Engineer: The target is a SPOUT methyltransferase from Peptostreptococcaceae: MNITIYQKRINNELFKPLKTEYINRIKKYCNINIQNEIFSIQNKQYFIRISKKANTISSTDFADKISSILTSGYSNIVFLTGDIISSHDDFEISVTKLKTSYEMEIIMLLEQIYRAFKINNNEVYHK

The starting binder is a nanobody, numbered sequentially rather than by an antibody scheme: DVQLQASGGGSVQAGGSLRLSCVASQNISRFDEMGWYRQVPGSQRERVALIFKSIINYAGSVEGRFTISRDNAKNSIYLQMNNLKPEDSAVYYCRALRGQSYWGQGTQVTVSS

Where does it sit?

Analyst: Against the target's helical residues Asp61, Asp64, Lys65 and Ser72, and a strand carrying Phe91 and Glu92. All structures and binding outcomes here are computer predictions, not measurements.

Engineer: Binder Glu33 in CDR1 forms a salt bridge with target Lys65, and Ile55 in CDR2 rests against target Ile57 and Phe91. Is complex formation favoured by Glu33 to Val with Ile55 to Tyr?

Analyst: Disfavoured, in the prediction. Val33 touches target Lys65 but cannot pair with its charge. Tyr55 hydrogen-bonds to the target backbone at Asn55 and Glu92, while binder Asn57 loses its hold on the strand. The losses may outweigh the gains.

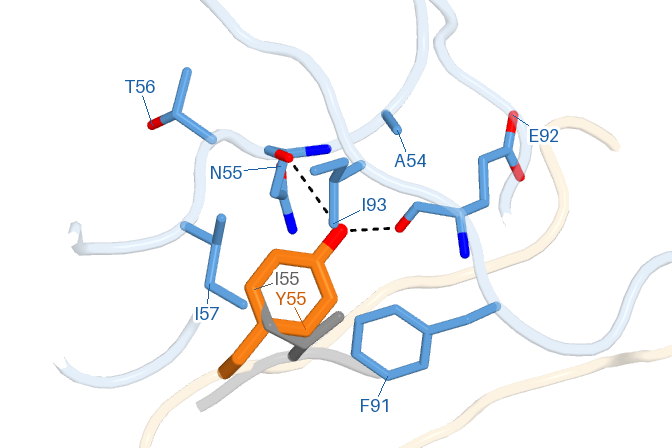
Ile55 to Tyr near target Asn55, Ile57, Phe91 and Glu92, with the old side chain gray, the new orange and the target blue. Throughout, dashed lines are the polar contacts of just the one model drawn; some don't hold up in repeat predictions, and the text doesn't count them.

Engineer: Binder Asn57 in CDR2 contacts target Phe91 and bonds to Glu92's backbone; Gly99 in CDR3 grazes target Thr71 and Ser72. Would Asn57 to Asp with Gly99 to Gln make a poorer binder?

Analyst: Yes, a poorer one is predicted. Asp57 keeps the backbone bond and Gln99 adds little, but binder Arg47 loses its salt bridge to target Asp89. Extra negative charge may suit this acidic stretch badly.

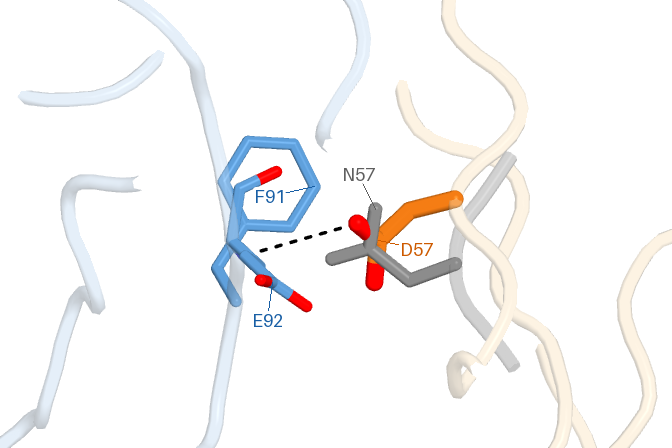
Asn57 to Asp beside target Phe91 and Glu92.

Engineer: In CDR2, Phe52 lies against target Asp64, Lys65 and Phe91, and Lys53 pairs with target Asp64. Is binding up, down or flat after Phe52 to Tyr and Lys53 to Asn?

Analyst: Predicted binding is far down, with no reliable placement of the nanobody. A buried hydroxyl or the missing charge could be responsible.

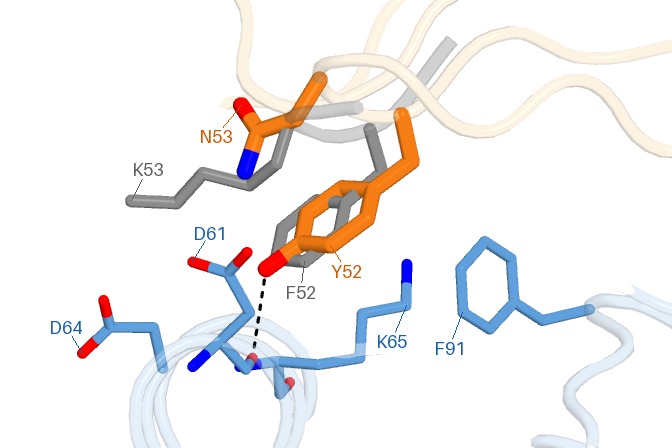
Phe52 to Tyr and Lys53 to Asn near target Asp61, Asp64, Lys65 and Phe91.

Engineer: Estimate the effect of Phe52 to Asn with Ile55 to Tyr. Both original residues touch target Phe91.

Analyst: It is expected to impair binding severely, and the mutant's position is uncertain. Asparagine probably cannot replace the ring's broad nonpolar surface.

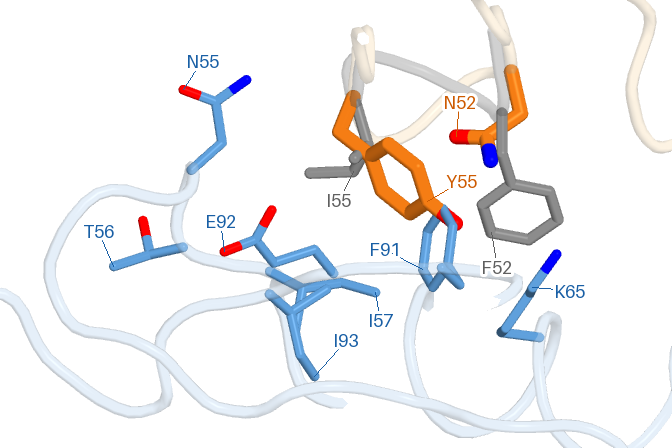
Phe52 to Asn and Ile55 to Tyr, overlaid on the parent's pose, near target Ile57, Lys65 and Phe91.

Engineer: Do Phe52 to Leu, by the target helix, and Gly99 to Ser, near target Ser72, favour the complex?

Analyst: It is strongly disfavoured in the prediction, leaving no trustworthy contacts. Leucine is nonpolar, so hydrophobicity alone may be insufficient.

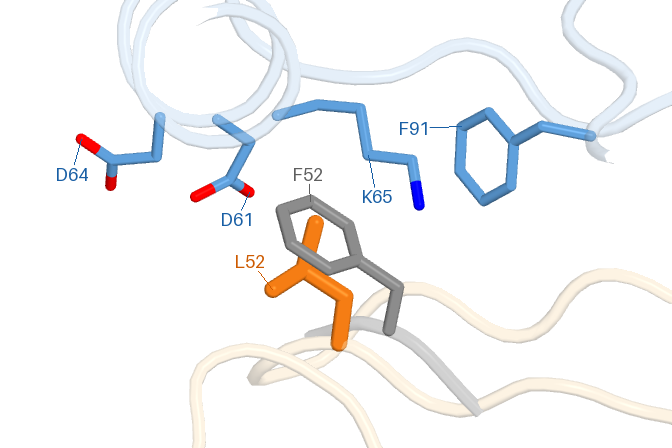
Phe52 to Leu among target Asp61, Asp64, Lys65 and Phe91.

Engineer: Suppose Phe52 to His and Asn57 to Asp, both at contacts with target Phe91. Would binding suffer?

Analyst: Yes, modelled binding is far poorer, with no settled arrangement. Histidine's ring may be too small and polar, though Asp57 could contribute.

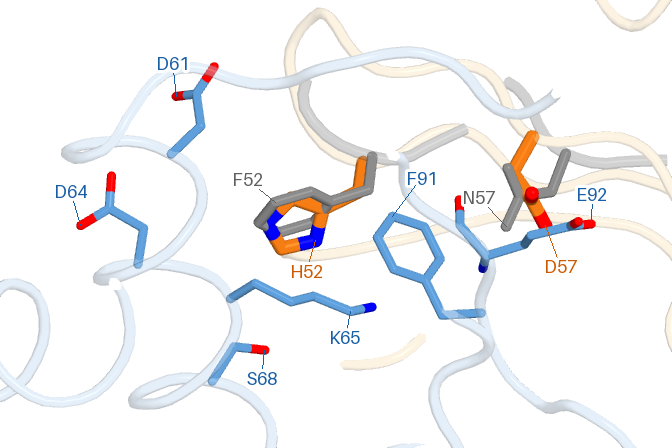
Phe52 to His and Asn57 to Asp near target Asp64, Lys65, Phe91 and Glu92.

Engineer: Phe52 to Asp and Lys53 to His replace the ring and charge facing target Asp64. Up, down or flat?

Analyst: Computed binding is sharply down, and the geometry is unresolved. Adding an acid and removing a lysine beside the target's aspartates plausibly causes repulsion.

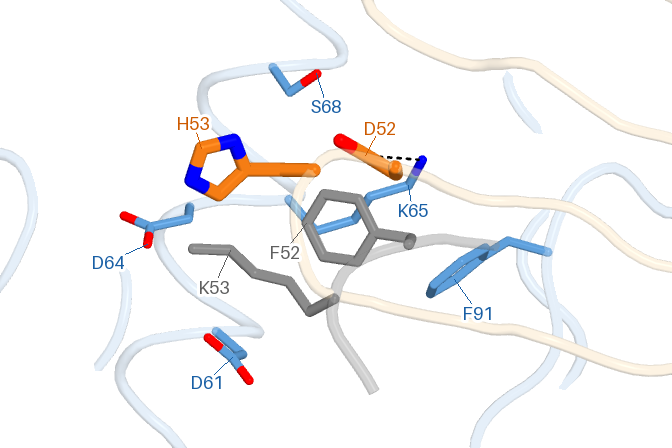
Phe52 to Asp and Lys53 to His near target Asp61, Asp64, Lys65 and Phe91.

Engineer: Leu97 in CDR3 leans on target Ser72. What is your estimate for Leu97 to Gln, with Phe52 to Leu beside target Phe91?

Analyst: Greatly impaired predicted binding, again without a dependable structure. Every mutant this poor so far replaces Phe52, which implicates that position without isolating it.

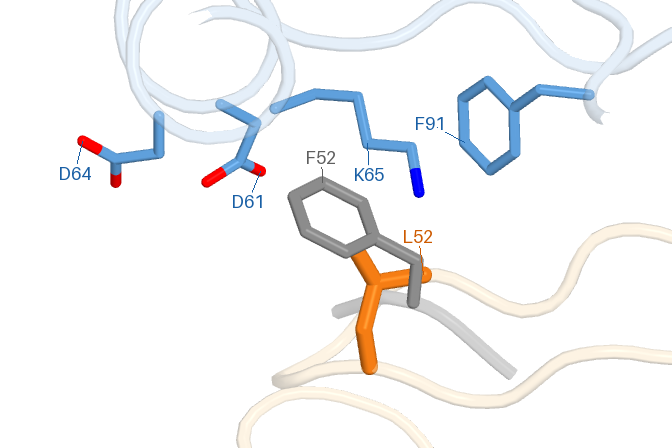
Phe52 to Leu facing target Asp61, Asp64, Lys65 and Phe91.

Engineer: Is the complex favoured by Phe52 to Trp, between the target's helix and strand, with Gly99 to Tyr, at the edge of target Ser72?

Analyst: Favoured, by prediction, and this becomes the parent sequence. Trp52 keeps the old ring's partners and adds target Asp61, perhaps filling the space better. Tyr99's backbone bonds to target Ser72. Framework Tyr37 and Gln44 gain hydrogen bonds to target Asp90 and His88, although binder Asp32 leaves target Ser68 and binder Arg47 loses its bridge to target Asp89.

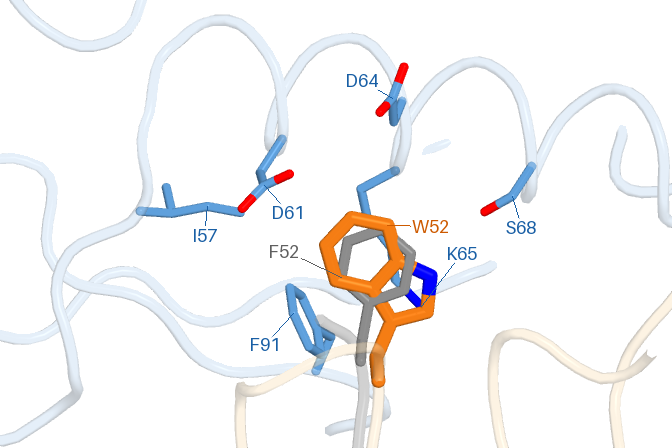
Phe52 to Trp among target Asp61, Asp64, Lys65 and Phe91.

Engineer: Binder Arg98 only brushes target Ser72, to which binder Tyr99 bonds. Would Arg98 to Tyr and Tyr99 to Ile make a poorer binder?

Analyst: No, it is predicted to be about as good, so the parent sequence stays. Both new residues hardly reach the target, suggesting that these side chains and the lost bond matter little.

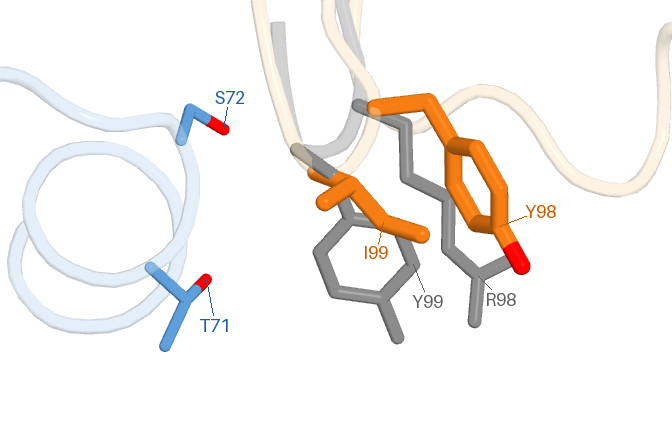
Arg98 to Tyr and Tyr99 to Ile near target Thr71 and Ser72.

Engineer: Ser101 in CDR3 skims target Tyr74. Which way does binding go with Ser101 to Glu, plus Tyr99 to Gly at the contact with target Ser72?

Analyst: Up, as modelled, and both enter the parent sequence. Glu101 forms a salt bridge with target Lys44 and a hydrogen bond with Tyr74. These probably outweigh the bonds lost from binder positions 99 and 44.

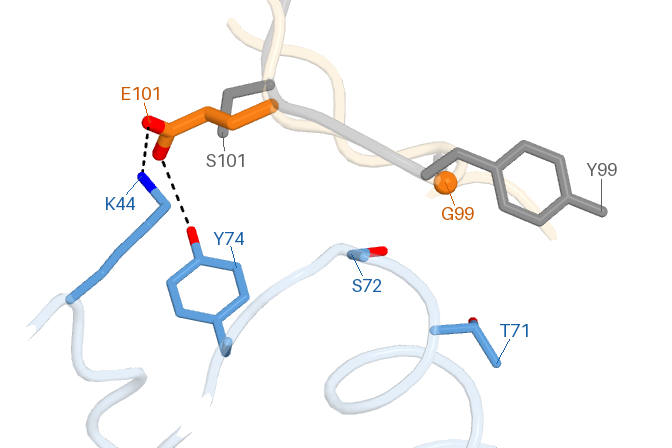
Tyr99 to Gly and Ser101 to Glu near target Lys44, Ser72 and Tyr74.

Engineer: Binder Lys53 now pairs with target Asp61 and Asp64, and binder Asn57 bonds to target Glu92's backbone. Estimate the effect of Lys53 to Asn with Asn57 to Tyr.

Analyst: Expected binding is badly impaired. Asn53 offers a hydrogen bond to target Asp61 in place of the salt bridges, and Tyr57 touches target Glu92 without the backbone bond. Either loss could matter, as could polar contacts lost elsewhere.

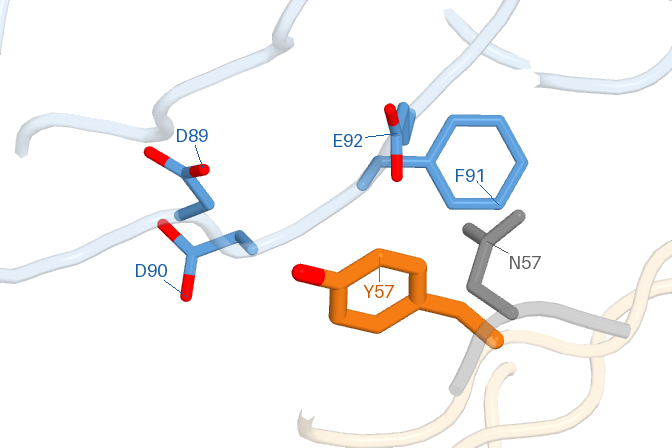
Asn57 to Tyr beside target Asp89, Asp90, Phe91 and Glu92.

Engineer: In CDR3, Gln100 scarcely meets target Ser72, while Glu101 holds target Lys44 and Tyr74. Do Gln100 to Gly and Glu101 to Asp favour the complex?

Analyst: They do in the prediction, giving a new parent sequence. Gly100's backbone bonds to target Ser72. Asp101 gives up the salt bridge but lies against target Tyr74, keeping that hydrogen bond. A flexible glycine and a shorter acid may let the loop settle closer.

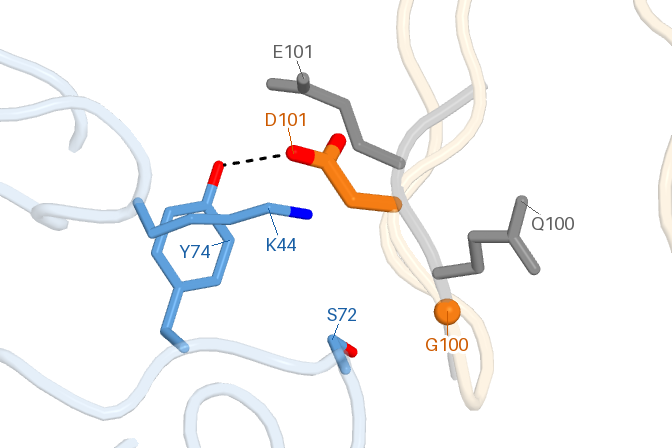
Gln100 to Gly and Glu101 to Asp near target Lys44, Ser72 and Tyr74.

Engineer: Ile56 in CDR2 grazes target Asn55, and binder Leu97 now rests on target Tyr46 and Ser72. Suppose Ile56 to Tyr and Leu97 to Gln: a poorer binder?

Analyst: Yes, predicted to be much poorer. Tyr56 gains a backbone bond to target Asn55, but Gln97 loses target Tyr46, and the framework's hydrogen bonds from Tyr37 and Gln44 disappear. Leucine probably suits that aromatic neighbour better than an amide does.

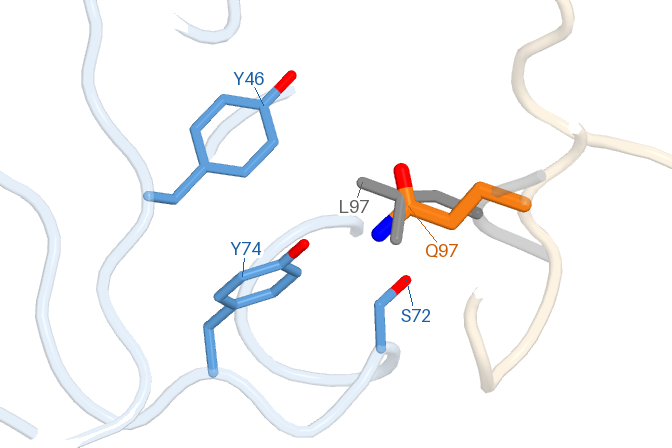
Leu97 to Gln near target Tyr46, Ser72 and Tyr74.

Engineer: Binder Glu33 engages target Tyr46 and Lys65, and binder Gly100 bonds to target Ser72. Up, down or flat after Glu33 to Asp and Gly100 to Gln?

Analyst: Computed binding is down. Asp33 keeps the same partners, but Gln100 lacks the backbone bond and binder Leu97 slips off target Tyr46. That suggests a poorer CDR3 fit.

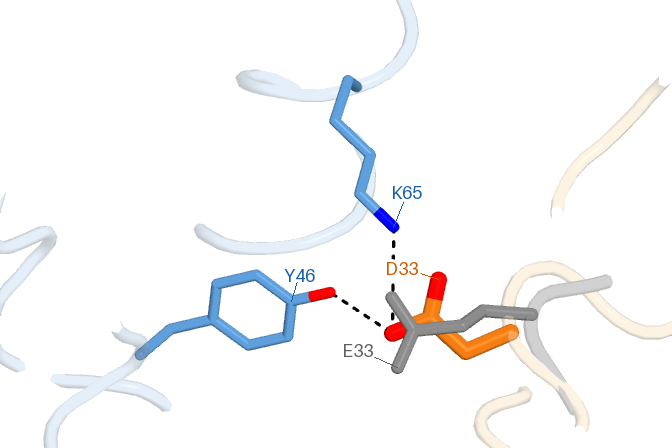
Glu33 to Asp beside target Tyr46 and Lys65.

Engineer: Arg30 in CDR1 has no consistent target partner. What do you estimate for Arg30 to Ser, with Gly100 to Gln at target Ser72?

Analyst: It is predicted to impair binding. Position 100 again loses its bond to target Ser72, though binder Gly99 picks one up. The recurring drop points to Gln100, without proving it.

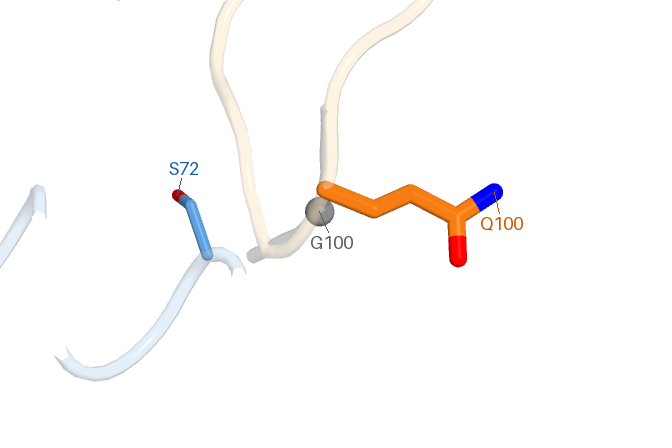
Gly100 to Gln beside target Ser72.

Engineer: Which design comes out best overall?

Analyst: The one carrying Phe52 to Trp, Gln100 to Gly and Ser101 to Asp, with a confidently modelled interface and far better predicted binding than the start: DVQLQASGGGSVQAGGSLRLSCVASQNISRFDEMGWYRQVPGSQRERVALIWKSIINYAGSVEGRFTISRDNAKNSIYLQMNNLKPEDSAVYYCRALRGGDYWGQGTQVTVSS

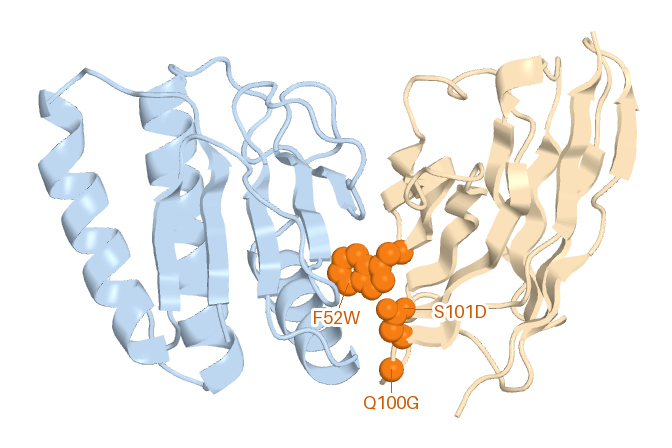
The whole final complex, with the target pale blue, the binder pale orange and side chains that differ from the start as orange spheres.

Engineer: What does this target want from a binder?

Analyst: The mutations come in pairs, so individual preferences are inferences. In CDR2, the predictions favour a large aromatic at 52, preferably tryptophan, with nonpolar Leu50 and Ile55 around target Phe91. They favour positive Lys53 facing target Asp61 and Asp64, and neutral Asn57 bonding to the strand's backbone. In CDR1, an acid at 33 complements target Lys65.

In CDR3, they favour nonpolar Leu97 against target Tyr46, Gly100 at target Ser72 and a short acid at 101 against target Tyr74, while 98 and 99 appear more tolerant. They weigh against smaller or more polar residues at 52, removing the charge at 33 or 53, aspartate or tyrosine at 57, and glutamine at 97 or 100.